The binder covers a patch of a Stenotrophomonas host attachment protein made up of a short strand, a long loop and part of a helix. It is a nanobody (VHH), with the binding loops CDR1, CDR2 and CDR3. The structures and outcomes here all come from prediction, and no affinity has been measured.

Target sequence: MSLIPQGTWVVVANGRSVRVLRNVGTETQLKLHQDPTPTLDTENVGPSGLQPKENDTGEAAFVKLLADWLNRQALAHHFERLVLVADAVSLGEIRPQLHKEVQARLHAEIVKDWTNIPLDDIEKALNAQRI

Starting binder: QVQLQESGGGLVQPGGSLRLSCAASGSVFRIRNAGWYRQAPGKQREQVATIGQSGRTNYADSVKGRFTISRDNAKNTVYLQMNSLKPEDTAVYYCNAIALLYNGMVELSWGQGTQVTVSS

The two are predicted to dock like this:
């Protein structure tokens, strides 16, 4: 039973969206609170000079911005533990870009795209996980 | 989900002006960051202008002094004012935006593009 401690960040993402949640409950009674906003620094968003192809929506650029943002939050000590939830492609693109300080705080990875499910359902799904 | 729709493109003579709009729809609470990009036939897409959450703007050298990016937060719309247009400005113009949705999600979206043609 890998329990999720109080204060743990739960970041739920895919290739174009992210939600930042925090366990404000106990490790045995999860309660997720959605912090109002991560601020992604996006002054140069999207692939410069590339024409979008049918399935090319700039997802690599978004994943890089998310990884850079996570790196900054870890270096600033804004979280001590992280659960990272994303689809397999996004996780594969995020993981190599994470600073060692993020990797050191990584409590678990979950291969799911939960960006569009309600918080209560994310809580239930996390309670069902055997991390 | 966020959908972006560009409008305002068209045919214009050299030296003319156009104003492009990029309207965000769906569950958008607020546009945080946005940009305009363009792609001419046979060329790579290039960044034209960006506007950040703080209102800081950046421009490609080829458009500085002629183009202005702005936004209207109440309408969730981003604009590109294009003055002193030249034939080399002919391209498909795309917008993108990072938006905060009502459910607290942050989402990057691209529009489908609008054609700008500068020709006599």
């Amino acid at each position: 039973m890998s329990l999720i401690p109080q204060g743990t960040w739960v970041v739920v993402a895919n290739g174009r969206s992210v939600r930042v949640l925090r366990n404000v409950g106990t490790e045995t009674q999860l309660k997720l609170h959605q912090d109002p906003t991560p601020t992604l620094d996006t002054e140069n968003v999207g692939p410069s000079g590339l024409q979008p192809k049918e399935n090319d929506t700039g997802e690599a650029a978004f994943v890089k911005l998310l990884a850079d943002w996570l790196n900054r939050q870890a270096l600033a000590h804004h979280f001590e533990r992280l659960v990272l939830v994303a689809d397999a492609v996004s996780l594969g693109e995020i993981r190599p870009q994470l600073h060692k300080e993020v990797q050191a705080r990584l409590h678990a990875e979950i291969v799911k795209d939960w960006t569009n499910i309600p918080l209560d359902d994310i809580e239930k799904a996390l309670n069902a996980q055997r991390i | 989900q966020v959908q972006l729709q560009e409008s305002g493109g068209g045919l214009v003579q050299p030296g003319g002006s156009l104003r492009l709009s990029c309207a965000a729809s769906g569950s958008v609470f607020r546009i945080r960051n946005a940009g305009w990009y363009r792609q001419a036939p046979g060329k790579q897409r290039e960044q034209v202008a960006t506007i950040g959450q703080s209102g800081r703007t950046n421009y490609a050298d080829s458009v500085k002094g002629r183009f202005t990016i702005s936004r209207d937060n109440a309408k969730n719309t981003v604009y590109l004012q294009m003055n002193s247009l030249k034939p080399e400005d002919t391209a498909v113009y795309y917008c993108n935006a990072i938006a905060l949705l009502y459910n607290g999600m942050v989402e990057l979206s691209w529009g489908q593009g609008t054609q700008v043609t500068v020709s006599s």

Residues are numbered sequentially along each chain, not by an antibody scheme. Each round makes a replacement in the binder and compares the result with the working design, the best one so far.

## Round 1: position 104

Q: G104 in CDR3 hydrogen-bonds through its backbone to the target's Q34. Does G104→L reduce predicted binding?

A: Yes, it reduces it sharply, and the starting binder remains the working design. The variant has no reliably modelled placement on the target. The loop may lack room for a side chain here, or may need a backbone shape that glycine adopts most easily.

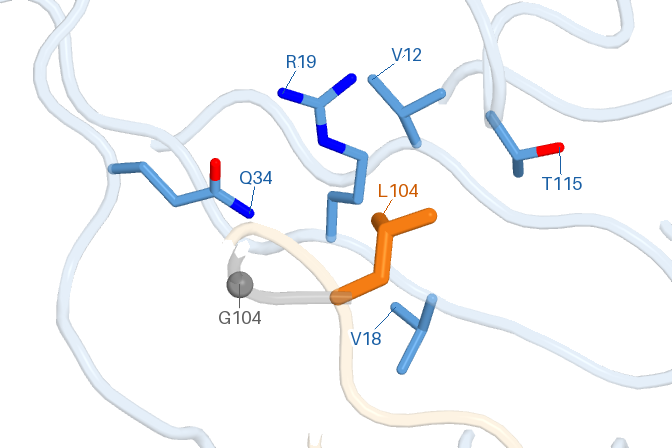
G104→L overlaid on the earlier pose near V18, R19 and Q34, with the old residue in gray, the new one in orange and target residues in blue. Throughout, dashed lines are the polar contacts of just the one model drawn; a bond that most other predictions lack is treated as absent in the text.

## Round 2: position 52

Q: G52 in CDR2 makes a backbone hydrogen bond to the target's E43. What is your best estimate: does G52→A strengthen, weaken or preserve binding?

A: Strengthens, by this estimate, and A52 is carried forward. Alanine rests against E43 in place of the hydrogen bond. The binder's R56 gains a salt bridge to E43 and its Y37 meets the target's L50, while its E107 loses a salt bridge to the target's R16. The added methyl group may fill a small gap and steady CDR2.

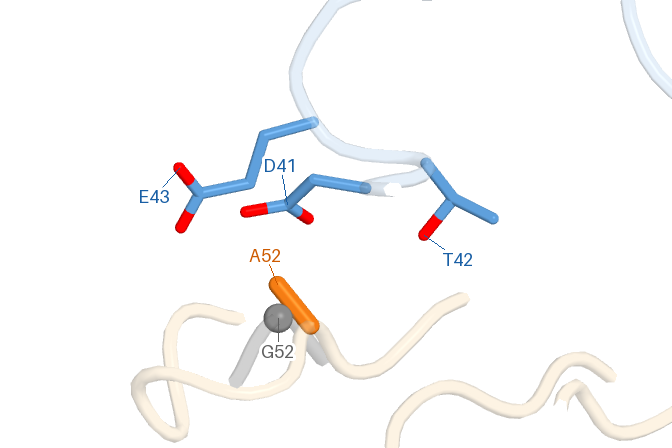
G52→A beside the target's D41, T42 and E43.

## Round 3: position 105

Q: M105 in CDR3 lies against the target's S17, R19 and T115. What's M105→L likely to do to binding?

A: Likely enhance it, so L105 joins the working design. Leucine keeps those neighbors and adds the target's V18. Contacts shift elsewhere too, including the loss of the binder's R56 salt bridge. A compact, less flexible hydrophobic side chain probably sits more snugly on this strand.

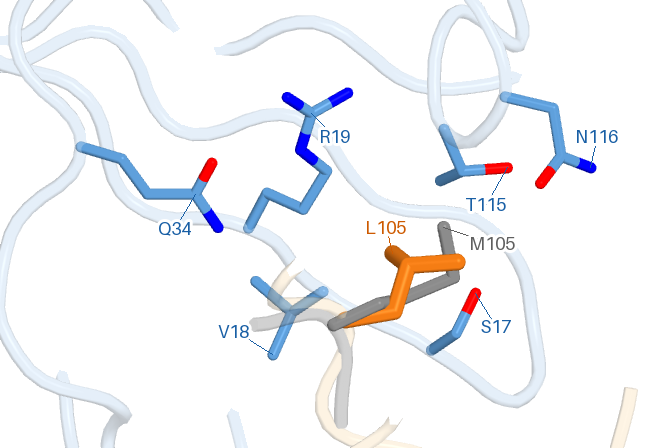
M105→L with the target's S17, V18, R19 and T115.

## Round 4: position 100

Q: L100 in CDR3 leans on the target's T37. Is the L100→I variant predicted to bind more tightly than the working design?

A: No; predicted binding is weaker, and L100 stays. Isoleucine still touches T37, though the binder's W110 loses contact with the target's L50. Branching next to the backbone may suit the loop less well, but the contacts give no clear explanation.

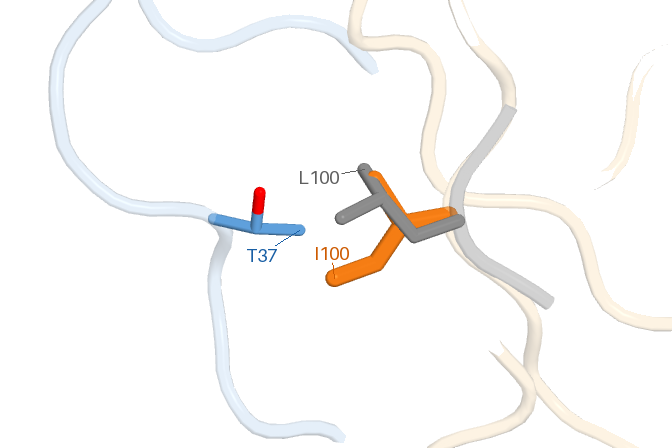
L100→I next to the target's T37.

## Round 5: position 104

Q: G104 offers its backbone to the target's Q34 for a hydrogen bond. Where does the G104→D variant stand relative to the working design in predicted binding?

A: Far behind it, so glycine stays. No dependable bound arrangement emerges. Aspartate fares badly just as leucine does, which suggests that the difficulty lies in having a side chain here, whether charged or oily.

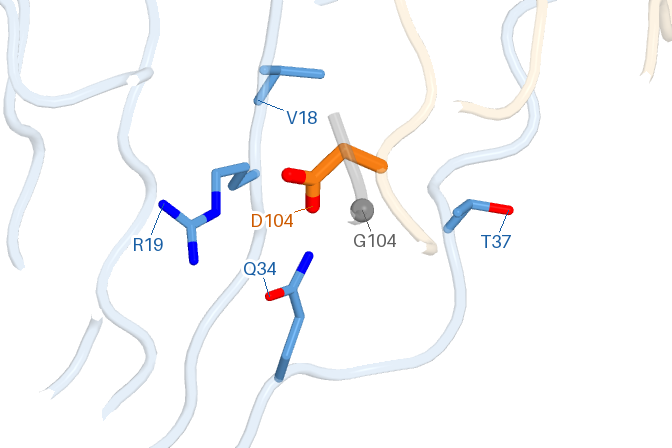
G104→D overlaid on the earlier pose, near the target's V18, R19, Q34 and T37.

## Round 6: position 103

Q: N103 in CDR3 only grazes the target's R19, Q34, T115 and N116. Does N103→V reduce predicted binding?

A: Yes, it reduces it, and the replacement is dropped. The loss comes even though V103 makes a backbone hydrogen bond to Q34 and the binder's R32 gains one to the backbone of the target's P38. These surroundings are polar, and a branched hydrophobic side chain is probably a poor match for them.

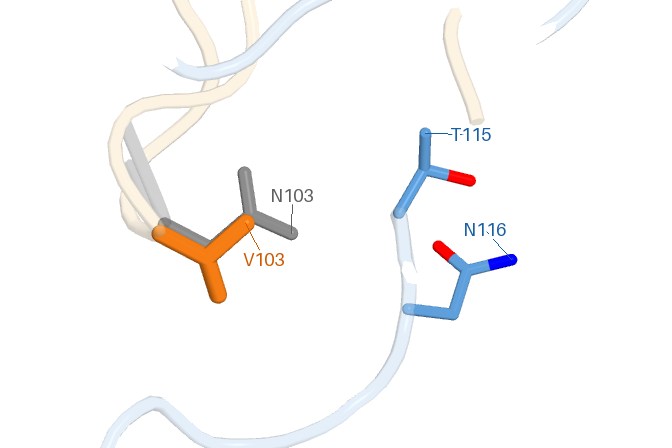
N103→V near the target's T115 and N116.

## Round 7: position 98

Q: I98 in CDR3 nestles against the target's L40 and T42. By your best estimate, does I98→F strengthen, weaken or preserve binding?

A: Weakens it greatly, by this estimate, and I98 is kept. The prediction cannot place the variant with confidence. Both residues are hydrophobic, so the likely trouble is shape: a broad, rigid ring may not fit where isoleucine does.

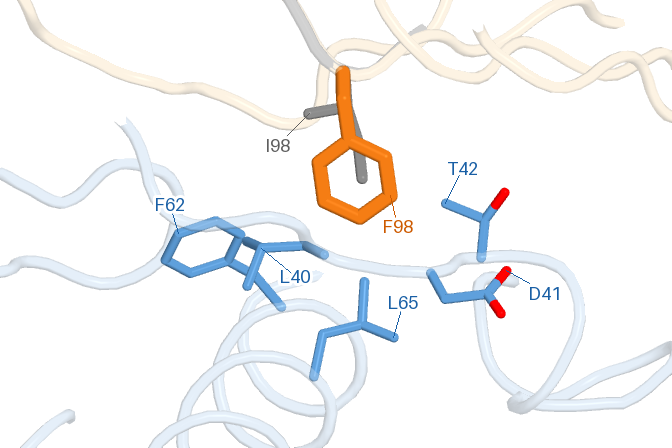
I98→F overlaid on the earlier pose, among the target's L40, T42, F62 and L65.

## Round 8: position 106

Q: V106 in CDR3 shares a backbone-to-backbone hydrogen bond with the target's V18 and touches its T37 and P38. What's V106→W likely to do to binding?

A: Likely diminish it severely, so V106 stays. The modelled complex is too uncertain to read contacts from. Tryptophan's bulk may hold the loop too far from the target strand for the backbones to pair well.

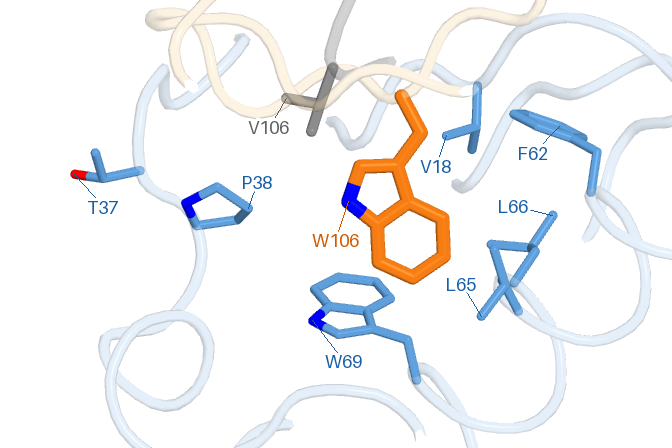
V106→W with the target's V18, T37, P38, F62 and W69.

## Round 9: position 32

Q: In the working design, R32 in CDR1 just brushes the target's T37. Is the R32→Q variant expected to bind more tightly?

A: Yes, it is predicted to bind more tightly, and Q32 is carried forward. Glutamine hydrogen-bonds to the target backbone at P38 and L40 and lies against T39. Its amide can both donate and accept hydrogen bonds, which plausibly suits an exposed loop backbone. The pose also shifts, bringing the binder's V106 against the target's V18 and its L108 against R16 and G58, so the gain may be partly indirect.

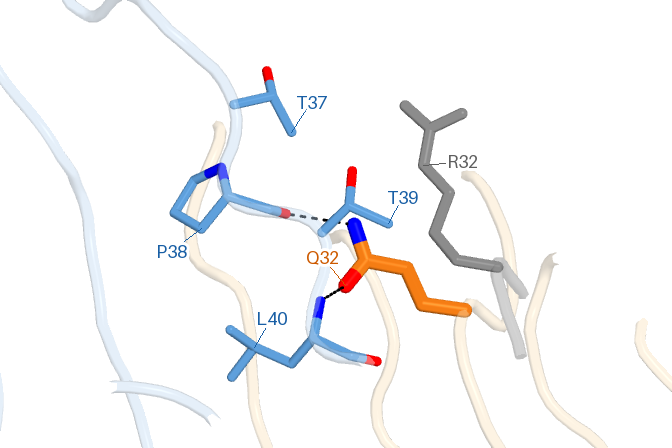
R32→Q along the target's T37, P38, T39 and L40.

## Round 10: position 103

Q: N103 now makes a backbone hydrogen bond to the target's Q34. Where does N103→D stand relative to the working design in computed binding?

A: Ahead of it, and D103 is adopted. Aspartate keeps the Q34 bond and adds a salt bridge and a backbone hydrogen bond with the target's R19, although the binder's G104 loses its own bond to Q34. With nearly the shape of asparagine, aspartate probably gains by placing a negative charge beside arginine, something valine cannot offer.

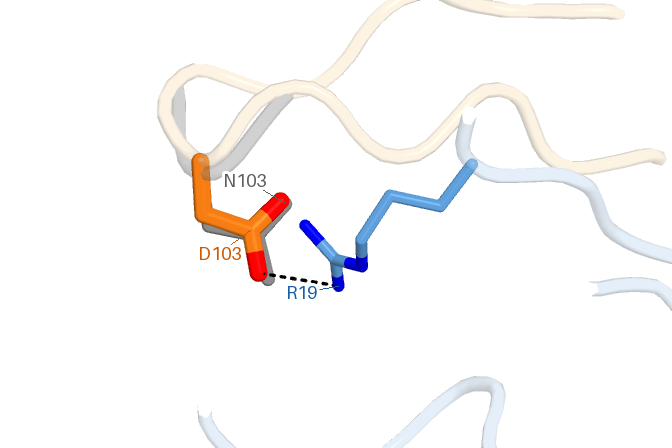
N103→D beside the target's R19.

## Round 11: position 54

Q: S54 in CDR2 hydrogen-bonds to the target's E43. Does S54→L reduce predicted binding?

A: No, predicted binding holds, and without a clear gain S54 stays. Leucine lies against E43 and hydrogen-bonds to it through the backbone. Other contacts appear as well, such as the binder's A52 with the target's D41. These may roughly make up for the lost serine hydroxyl.

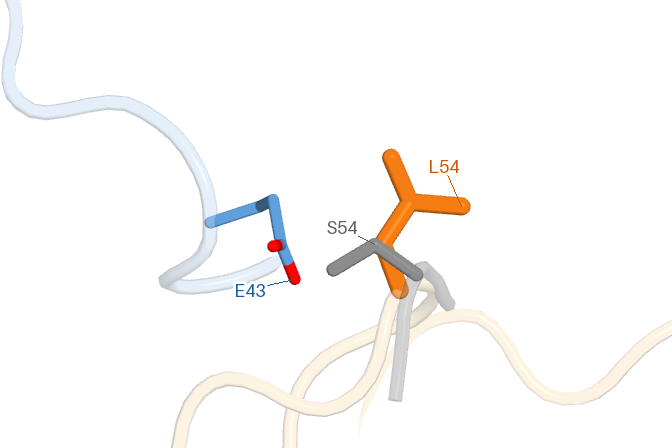
S54→L next to the target's E43.

## Round 12: position 109

Q: S109 in CDR3 makes only glancing contact with the target's R16. Would you estimate that S109→G strengthens, weakens or preserves binding?

A: Weakens it by a wide margin, by this estimate, so serine is retained. The variant finds no convincing position on the target. So light a contact hardly explains the loss, but glycine may loosen the backbone that positions the binder's neighboring L108 and W110.

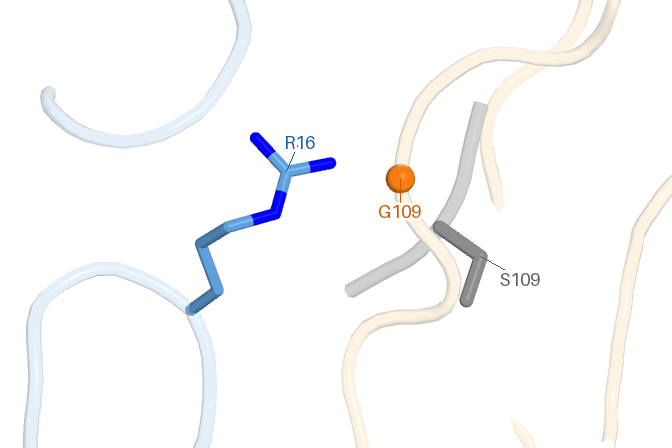
S109→G overlaid on the earlier pose, beside the target's R16.

## Round 13: position 104

Q: G104 now skims the target's V18, R19 and Q34. What's G104→M likely to do to binding?

A: Likely diminish it a great deal, and glycine stays. Methionine does reach the target's S17, R19 and T115, but the pose shifts. The binder's D103 loses its backbone bond to R19, its N33 loses a hydrogen bond to the target's T42, and its I98 leaves the target's L40. As with leucine and aspartate, a side chain here seems to disturb how the loop sits.

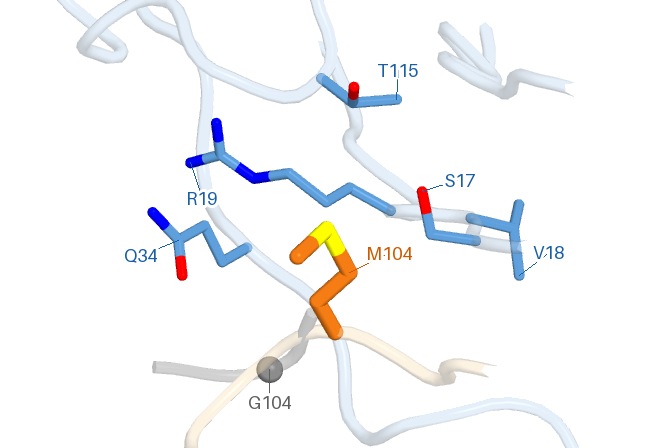
G104→M with the target's S17, V18, R19, Q34 and T115.

## Round 14: position 106

Q: V106 pairs its backbone with the target's V18 and fits against V18, P38 and L40. Is the V106→F variant predicted to bind more tightly than the working design?

A: No; predicted binding is much weaker, and V106 remains. Phenylalanine keeps those contacts and adds the target's T37, but the binder moves. Its Q53 and S54 lose hydrogen bonds to the target's D41 and E43, and its L100 loses T37. Together with the tryptophan result, this suggests a site too tight for an aromatic ring.

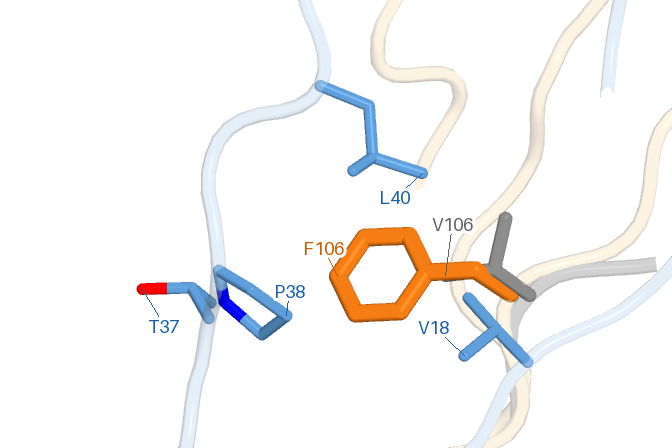
V106→F among the target's V18, T37, P38 and L40.

## Round 15: position 108

Q: L108 in CDR3 has a backbone-to-backbone hydrogen bond with the target's R16 and rests on R16, G58 and F62. Where does L108→G stand relative to the working design in predicted binding?

A: Far behind it, so L108 is kept. No trustworthy complex is modelled. Glycine could still make the backbone bond in principle, but it removes the hydrophobic side chain that meets F62 and adds flexibility, and either could account for the loss.

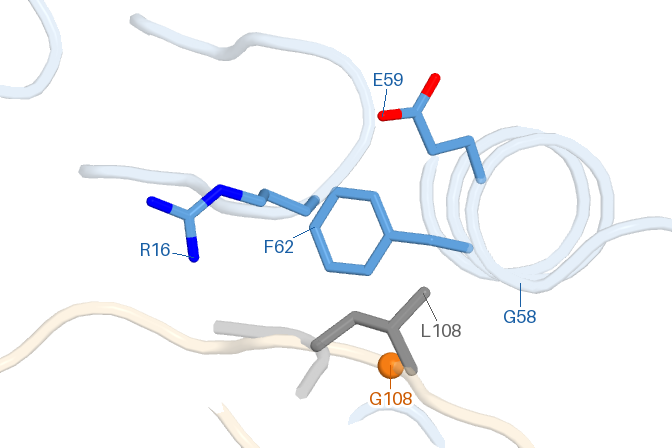
L108→G near the target's R16, G58, E59 and F62.

## Round 16: position 105

Q: L105 lies across the target's S17, V18 and R19. Does L105→Y reduce predicted binding?

A: Yes, it reduces it, and leucine stays. Tyrosine touches the target's R19 and T115, hydrogen-bonding to R19 and to the T115 backbone. However, it gives up S17 and V18, and the binder's D103 loses both its salt bridge and its backbone bond to R19. The larger ring seems to win its contacts at its neighbor's expense.

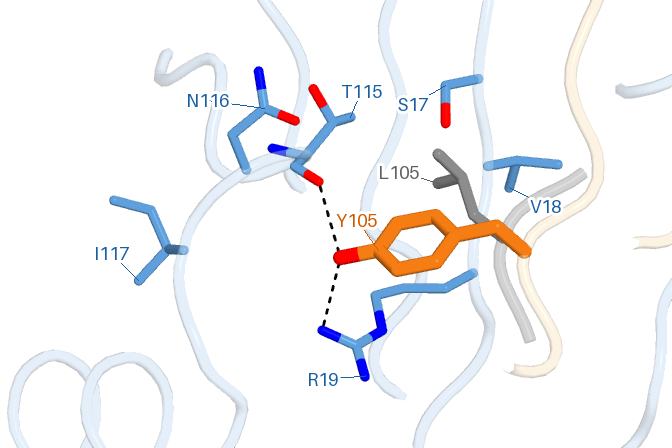
L105→Y with the target's S17, V18, R19, T115 and N116.

## What the target favors

The best design overall carries R32→Q + G52→A + M105→L + N103→D. Its modelled interface is confident, and its predicted binding is far better than that of the starting binder.

Final binder: QVQLQESGGGLVQPGGSLRLSCAASGSVFRIQNAGWYRQAPGKQREQVATIAQSGRTNYADSVKGRFTISRDNAKNTVYLQMNSLKPEDTAVYYCNAIALLYDGLVELSWGQGTQVTVSS

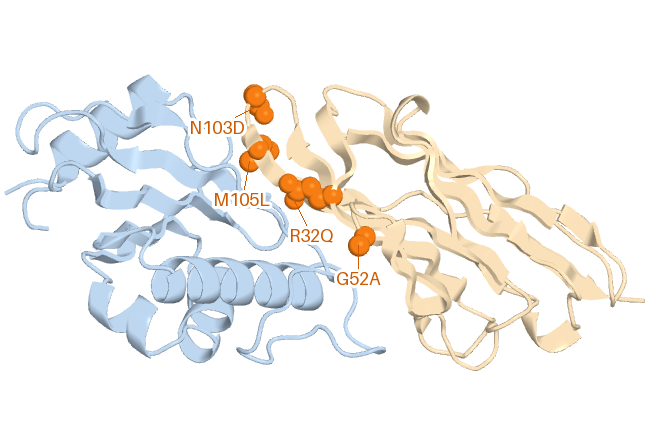
The whole final complex, with the target in pale blue, the binder in pale orange and the side chains that differ from the start as orange spheres.

The predictions favor a binder whose CDR3 runs along the target's R16 to R19 stretch, with V106 and L108 bonding backbone to backbone. They prefer aliphatic side chains of moderate size: leucine at 105 on that strand, valine at 106 against the target's P38 and L40, isoleucine at 98 and leucine at 108 against its F62, and leucine at 100 on its T37.

Around this core, they favor aspartate at binder position 103 for the target's R19, glutamine at 32 for the backbone of its P38 and L40, and alanine at 52 against its E43. Position 54 accepts serine or leucine about equally.

The predictions argue against aromatic rings at binder positions 98, 105 and 106, valine at 103, isoleucine at 100, and glycine at 108 or 109. Position 104 is best left as glycine, since every side chain tried there brings a large predicted loss.